This site asks a binder to do two kinds of chemistry at once: cover nonpolar side chains on a set of strands, and accommodate neighboring loops where arginines sit among aromatic rings and exposed backbone groups. The target is a bacterial DUF1203 domain-containing protein, possibly just one domain of it.

Target sequence: MWRRVPGLVVRGHGVASGRKNDPRFPGGTLRMQLPHFRARGLDLSAYYRGTINVCIAPHRYVVRRPRCTFRHVRWHPTEPAEDFSFFDTRLETADGRRYPGLIYYPHPETKPEHVQPPDVLEVLTVFIPGLRYGDPVHLETDPAQLDIVIREAPG

The starting design is an 86-residue minibinder: MLSEAVERVVRMMEEGEDTFRVFVELRKLSKEERKQARRVAKSALEAARKKGLSEEEIREKMPGNLVQYGLLMLRIEDGDEEAHDR

The predicted pose of the binder on its target:
């Protein structure tokens, strides 16, 4: 059963796509990681080589049972090995179109840099022409995999 | 001096309207009107910062709807930049 949560497309660090032009990660970290995921049975070649950062504030998320988790992935010759989990999702744009995707979750405890805030989810999806920062979207999530918790205003 | 369109969106933010609905309405505004709405929300954020609240404390304590929108505005730029590179 899908849950639907409103979100906002926000900027990230630009390392996944290579937009930051970090010389350690030519073409972005995701491009370097993809062969390692494929070797472990997850083929992401249909997706754009970058993440869409979706802020779900004021909501938070709780990891339940990911669709899959890969541990101790050594995707870079000098960077530490990392754990990665993936969760089924769909990204719905304001015009009502839905796009297939996965939530990409480098585990914070193994990620040396660029840890996301607790209200931002990174979405792998197909190329979406015209999607802009500041665009309102919805994420559909599977609460058995990743649960969205609603925070109330204090008081 | 704020236009009626900007005042309506600011009121939506103050009243705690859904983030999706607010940003849909922001996209209907002109670029200049969007800047005005963003300045209002950012001013509320700055007032909260003057009281000594960190961004984490603002996010956790939720001291007001307009302040929370100010935090969201920091995470985007005031431009029509595409999120996907070609």
């Amino acid at each position: 059963m899908w849950r639907r949560v409103p979100g906002l497309v926000v900027r990230g660090h630009g390392v996944a796509s290579g937009r930051k032009n970090d010389p350690r990660f030519p073409g972005g970290t995701l491009r370097m990681q993809l062969p390692h995921f494929r070797a472990r049975g997850l083929d992401l070649s249909a997706y754009y080589r970058g993440t869409i950062n979706v802020c779900i504030a004021p909501h938070r998320y709780v990891v339940r049972r990911p669709r899959c988790t890969f541990r101790h992935v050594r995707w870079h010759p000098t960077e530490p090995a990392e754990d990665f989990s993936f969760f089924d999702t769909r990204l719905e744009t304001a015009d009502g179109r839905r796009y297939p995707g996965l939530i990409y979750y480098p585990h914070p405890e193994t990620k040396p840099e660029h840890v996301q805030p607790p209200d931002v989810l990174e979405v792998l999806t197909v190329f979406i022409p015209g999607l802009r920062y500041g665009d309102p979207v919805h994420l559909e999530t599977d609460p058995a995999q990743l649960d969205i918790v609603i925070r109330e205003a204090p008081g | 001096m704020l236009s009626e369109a900007v005042e309506r969106v600011v009121r939506m933010m103050e009243e705690g309207e859904d983030t999706f609905r607010v940003f849909v309405e922001l996209r209907k505004l002109s670029k200049e009107e969007r800047k005005q709405a963003r300045r209002v929300a950012k001013s509320a954020l700055e007032a909260a910062r003057k009281k000594g609240l960190s961004e984490e404390e603002i996010r956790e304590k939720m001291p007001g709807n307009l302040v929370q929108y100010g935090l969201l505005m920091l995470r985007i730029e005031d431009g029509d930049e595409e999120a996907h590179d070609r």

All structures here are predictions, and every effect on binding is judged from the computed interfaces rather than measured.

In the starting model, the binder's helix 2 lies against target Leu8 and Pro136, helices 4 and 5 reach target Arg60 and Asp119, and an acidic C-terminal tail runs past target Arg11, Arg19 and Arg132. Each candidate is made from the running best and compared with it, and its swaps carry forward only if it ranks higher.

Candidate 1 changes Phe20 to Ser in helix 2 and is predicted to bind worse. The phenylalanine rests against target Pro6, Ala94, Pro136, Val137 and His138. With serine, the binder cannot be placed reliably, probably because a small polar side chain cannot cover this largely nonpolar patch.

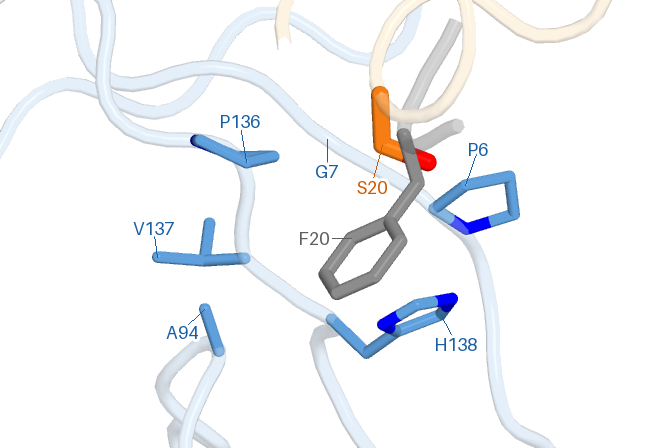
Binder Phe20 to Ser, with the old side chain in gray, the new one in orange, and target residues including Pro6, Pro136, Val137 and His138 in blue. Each close-up shows one of several predicted models, with close polar atoms joined by dashes; some don't hold up in repeat predictions, and the text doesn't count them.

Candidate 2 combines Ser43 to Ala in helix 3 with Arg59 to Tyr in helix 4, and it ranks higher. Position 43 has no lasting contact with the target in either form. Arg59 forms a salt bridge with target Asp119 but also sits against the like charge of target Arg60. Tyrosine gives up both, lies against target Pro58 and keeps a backbone hydrogen bond to target Arg151. Relief of repulsion is a plausible reason, though neither swap is tested alone. Both enter the running best.

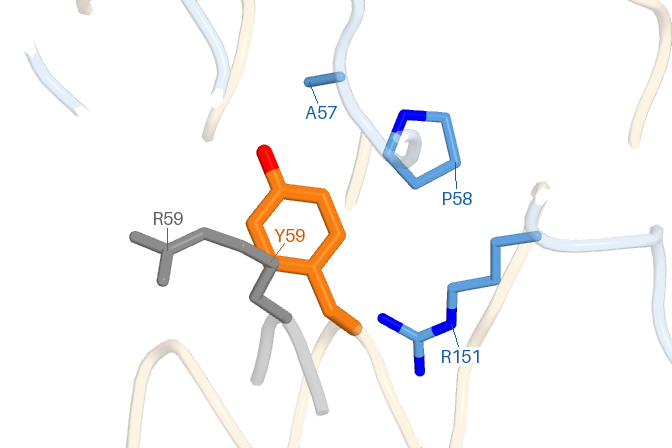
Binder Arg59 to Tyr near target Ala57, Pro58 and Arg151, with the old binder laid onto the new pose.

Candidate 3, Ala83 to Glu in the tail, is expected to reduce affinity. Alanine nestles against target Tyr133 while its backbone hydrogen-bonds to target Arg19 and Leu131. Glutamate trades these for a hydrogen bond to the backbone of target Gly130, and nearby binder Glu81 loses its salt bridge to Arg19. A small residue may be what lets the tail lie close.

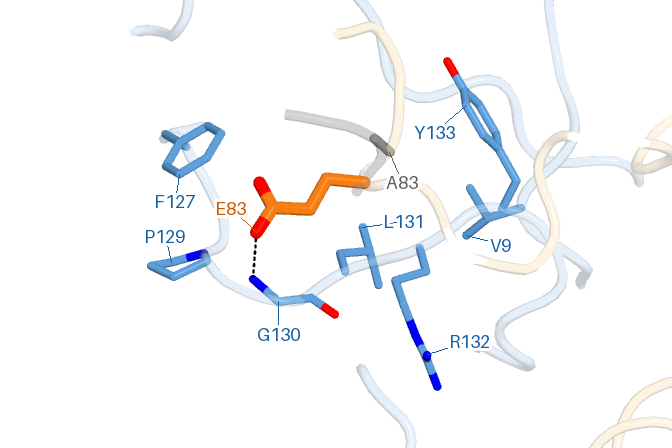
Binder Ala83 to Glu beside target Gly130, Leu131, Arg132 and Tyr133.

With Asn65 to Lys in helix 5, candidate 4 is predicted to bind better. Neither residue holds a contact with the target. Elsewhere, binder Tyr59 gains packing with target Arg151 and binder Glu77 with target Tyr133, while binder Arg86 leaves target Phe127. These indirect changes do not clearly explain the gain. Lys65 joins the running best.

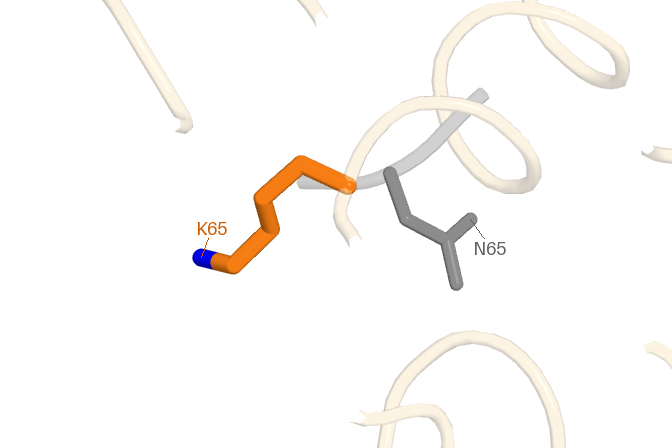
Binder Asn65 to Lys, with no target residue near enough to draw.

Candidate 5 makes two tail swaps, Glu82 to Val and His84 to Glu, and ranks far lower. Histidine sits among target Tyr48, Ile52, Phe127 and Ile128 and hydrogen-bonds to the Ile128 backbone, whereas glutamate only grazes Tyr48. Valine touches target Arg132, but the backbone hydrogen bond from position 82 to target Arg19 is gone, and the binder shifts. A carboxylate probably suits the histidine's nonpolar surroundings poorly, although either swap could contribute.

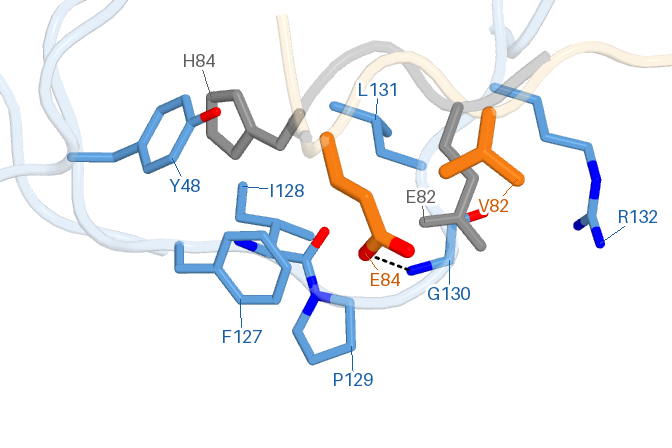
Binder His84 to Glu and Glu82 to Val, with target Tyr48, Phe127, Ile128 and Arg132.

Candidate 6 takes Phe23 to Lys in helix 2 and is predicted to bind far worse. The ring covers target Leu8 and Pro136, and the lysine variant yields no trustworthy arrangement of the complex. Those two side chains offer nothing to compensate a buried charge, which is a likely cause.

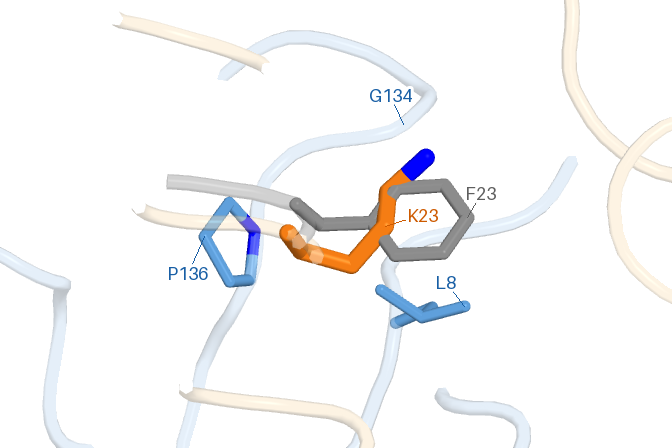
Binder Phe23 to Lys by target Leu8, Gly134 and Pro136.

In candidate 7, Phe23 to Arg comes with Glu81 to Pro, and the pair is expected to reduce affinity sharply. No dependable binding mode emerges. Arginine again puts a charge where the ring meets Leu8 and Pro136. In the tail, Glu81 forms salt bridges with target Arg11 and Arg19, and both packs against target Tyr133 and pairs with its backbone. Proline has neither a charge nor a backbone NH, so both swaps are suspects.

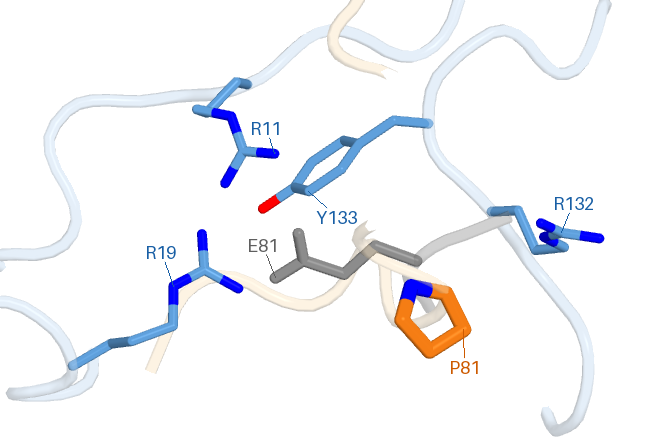
Binder Glu81 to Pro among target Arg11, Arg19, Arg132 and Tyr133.

Candidate 8 changes only Glu81 to Ile and ranks lower. Isoleucine keeps the packing and backbone hydrogen bond with target Tyr133 but cannot form the salt bridges to Arg11 and Arg19. This suggests that the negative charge matters in its own right, beyond filling the space.

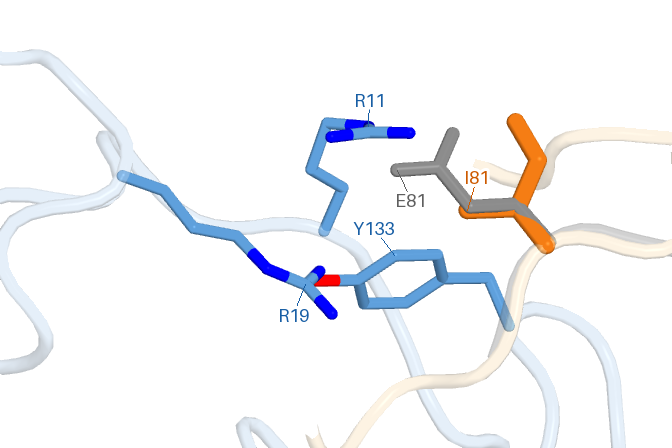
Binder Glu81 to Ile with target Arg11, Arg19 and Tyr133.

Pairing Thr19 to Met in helix 2 with Ala83 to Glu, candidate 9 is predicted to bind worse. The binder moves on the target, and position 19 exchanges target Leu8 for Pro6 and Pro58. Glu83 keeps none of alanine's contacts with target Leu131 and Tyr133. That agrees with candidate 3, but leaves the methionine's own effect unknown.

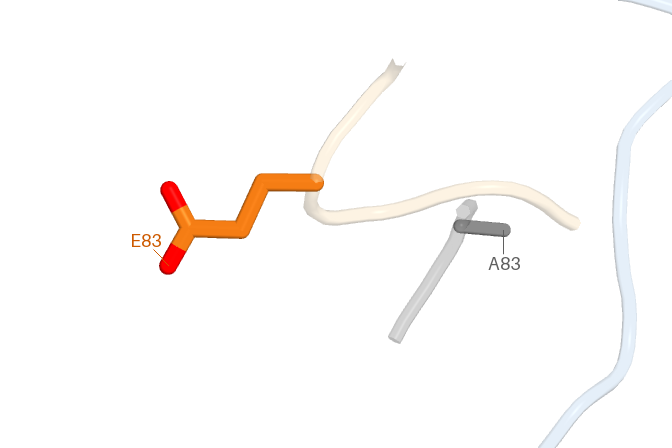
Binder Ala83 to Glu, with the old binder laid onto the new pose and no target residue close enough to show.

Candidate 10, Asp80 to Tyr in the tail, ranks lower. Aspartate only brushes target Arg132, while tyrosine lies against Arg132 and Gly134 and adds a backbone hydrogen bond to Arg132. However, binder Arg27 loses its own contact with Arg132 and its hydrogen bond to the backbone of target Tyr133. The ring may gain its contacts at a neighbor's expense, and it also removes an acid from a basic region.

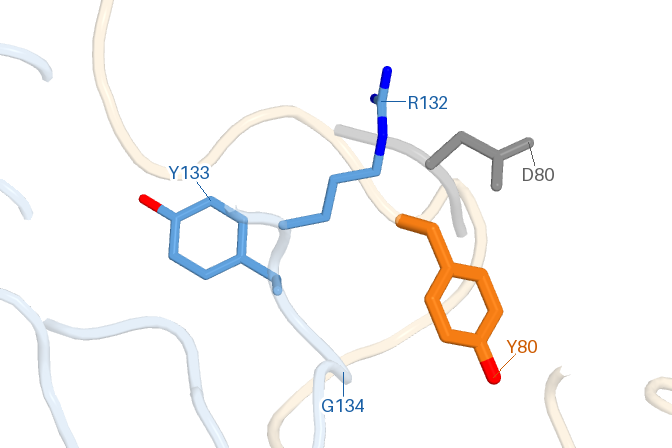
Binder Asp80 to Tyr alongside target Arg132, Tyr133 and Gly134.

Candidate 11 carries Val24 to Ile in helix 2 and Arg75 to Glu in helix 5, and is expected to reduce affinity greatly. Val24 touches target Pro136, and Arg75 forms a salt bridge with target Asp119. The variant's placement is too uncertain to assign new contacts. Facing an aspartate with another acid looks unfavorable, but crowding by the larger isoleucine cannot be excluded.

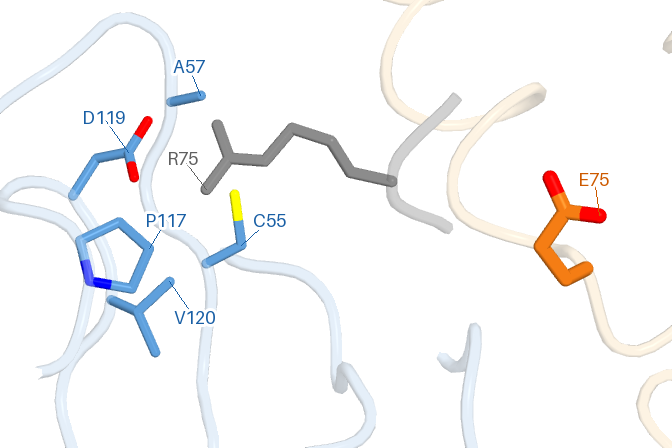
Binder Arg75 to Glu near target Cys55, Ala57 and Asp119, with the variant laid onto the earlier design's pose.

Candidate 12 changes both Glu77 to Arg and Glu81 to Arg in the tail, and is predicted to bind much worse. Position 77 loses its salt bridge to target Arg11 and its packing against Arg11 and Tyr133. Binder Arg81 still holds target Tyr133, but now brings positive charge close to target Arg11 and Arg19. Turning attraction into repulsion probably accounts for much of the drop.

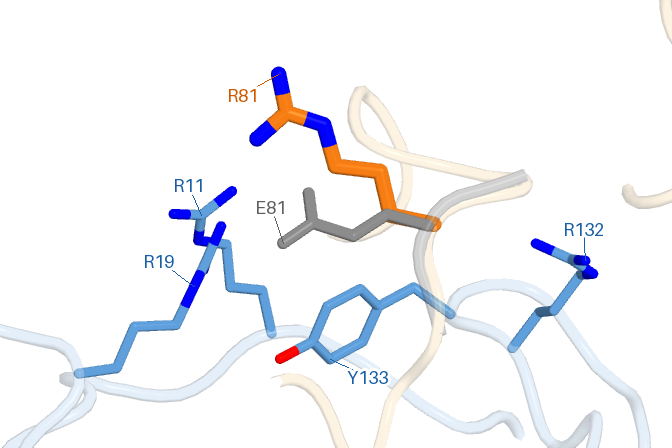
Binder Glu81 to Arg with target Arg11, Arg19, Arg132 and Tyr133.

Glu77 to Asp, the single swap in candidate 13, ranks far lower. Aspartate retains the salt bridge with target Arg11 but, being a methylene shorter, no longer packs against Arg11 or Tyr133. Binder Glu82 also loses its backbone hydrogen bond to target Arg19. Charge alone seems insufficient here, and glutamate's reach may help position the tail.

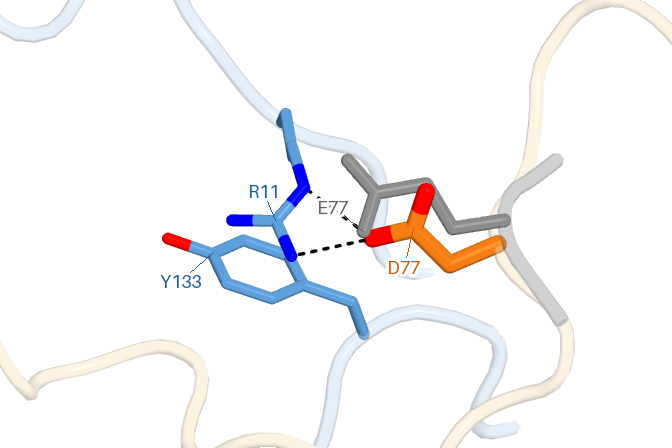
Binder Glu77 to Asp next to target Arg11 and Tyr133.

Candidate 14 takes Glu55 to Trp in helix 4 and is predicted to bind far worse. Neither side chain engages the target consistently. Helix 2 gains contacts with target Pro6 and Gly7, while binder Arg27 loses those with target Arg132 and Tyr133. The contacts do not reveal why this swap costs so much.

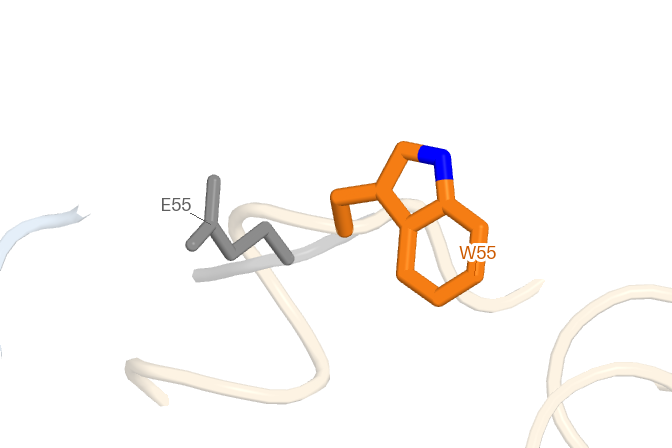
Binder Glu55 to Trp, with the old binder laid onto the new pose and no target residue within drawing range.

Candidate 15, Gln68 to Phe in helix 5, is expected to enhance affinity. Glutamine has no stable partner on the target, whereas the ring settles against target Ala57. Binder Tyr59 moves its packing from target Pro58 and Arg151 to Ala57 as well, binder Glu60 gains a salt bridge with Arg151, and binder Arg75 reaches target Val10. Covering a small nonpolar patch plausibly helps seat both helices. Phe68 becomes part of the running best.

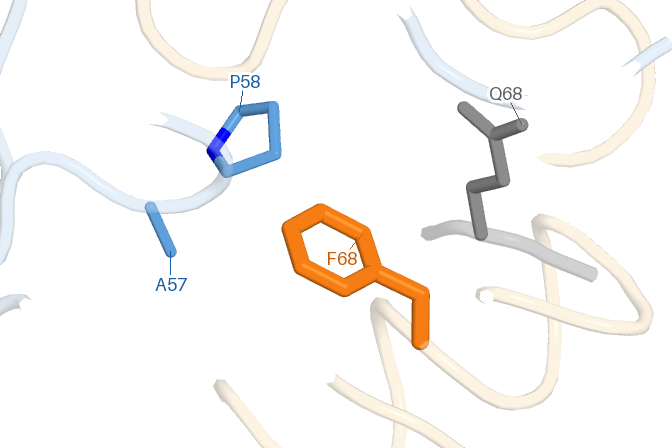
Binder Gln68 to Phe beside target Ala57 and Pro58.

With Phe23 to Val, candidate 16 ranks much lower. Valine still touches target Leu8 and Pro136, but binder Arg75 loses its packing against target Val10 and its backbone pairing with target Arg11. Taken with the lysine and arginine variants, this suggests that position 23 needs a side chain that is both nonpolar and large.

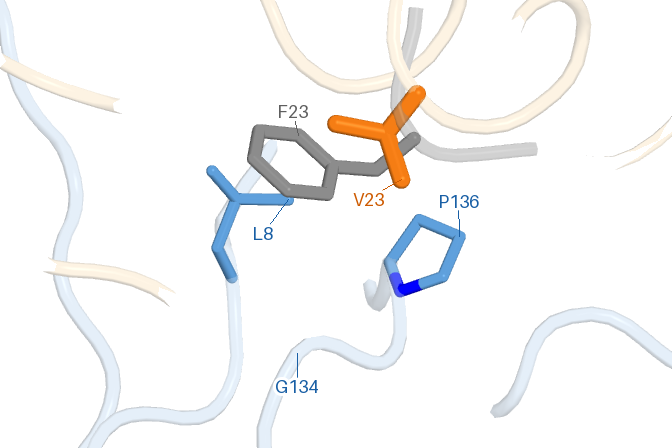
Binder Phe23 to Val by target Leu8, Gly134 and Pro136.

Candidate 17 joins Arg27 to Ala in helix 2 with Lys61 to Arg in helix 4, and is predicted to bind far worse. Arg27 forms a salt bridge with target Asp135, although it lies near the like charge of target Arg132. Lys61 only skims target Pro154, and neither replacement keeps a contact. The lost salt bridge is the likelier cause, but the swaps are not separated.

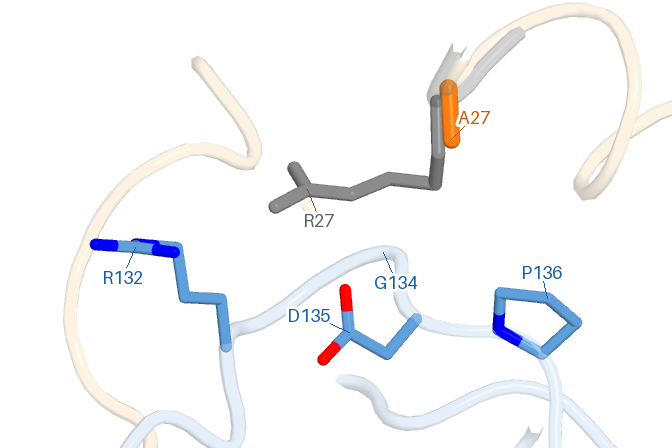
Binder Arg27 to Ala near target Arg132, Asp135 and Pro136.

Candidate 18 makes His84 to Glu alone and is expected to reduce affinity. The residue leaves target Tyr48, Ile52, Phe127 and Ile128, and makes only a backbone hydrogen bond to target Tyr133. Binder Glu81 and Glu82 both lose their links to target Arg19, so the histidine appears to anchor the tail. The drop is milder than in candidate 5, though the two come from different running bests.

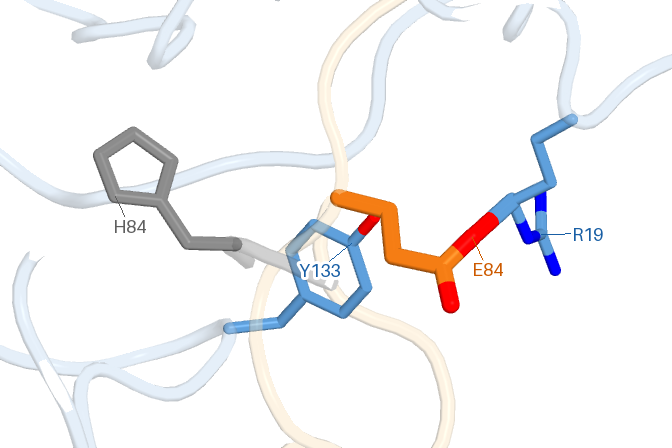
Binder His84 to Glu with target Arg19 and Tyr133, the old binder laid onto the new pose.

The best design overall is candidate 15, which carries Ser43 to Ala, Arg59 to Tyr, Asn65 to Lys and Gln68 to Phe. It ranks far higher than the start, and its interface is modelled with confidence.

Final sequence: MLSEAVERVVRMMEEGEDTFRVFVELRKLSKEERKQARRVAKAALEAARKKGLSEEEIYEKMPGKLVFYGLLMLRIEDGDEEAHDR

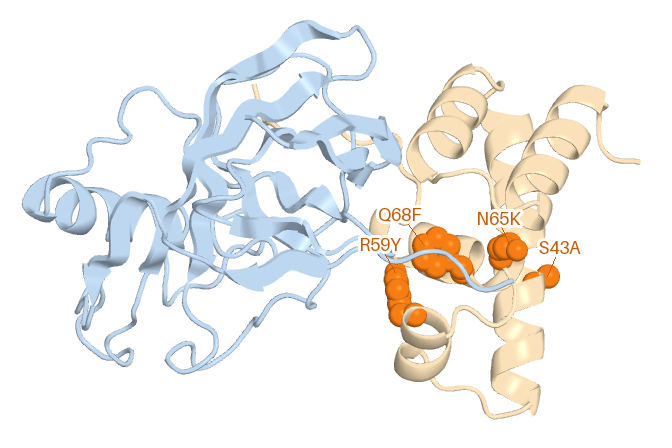
The whole final complex, with the target in pale blue, the binder in pale orange and the side chains that differ from the start as orange spheres.

Against this target, the predictions favor large nonpolar side chains at binder positions 20 and 23, where phenylalanines cover the strand surface around target Pro6, Leu8 and Pro136. They also favor phenylalanine at 68, next to target Ala57. Tyr59 shares that patch, though its benefit is seen only together with Ala43, and Lys65 is favored without a direct contact to explain it.

In the binder's tail, the predictions prefer glutamate at 77 and 81, facing target Arg11 and Arg19, a small residue at 83, and histidine at 84 among target Tyr48, Ile52, Phe127 and Ile128. Keeping binder Arg27 and Arg75 opposite target Asp135 and Asp119 also looks favorable, though that evidence comes from paired swaps. The models argue against shrinking either helix 2 ring or making it polar, shortening Glu77, removing or reversing the charge at 81, and putting glutamate at 83 or 84. They also disfavor tyrosine at 80 and tryptophan at 55, so an added ring is not expected to help just anywhere.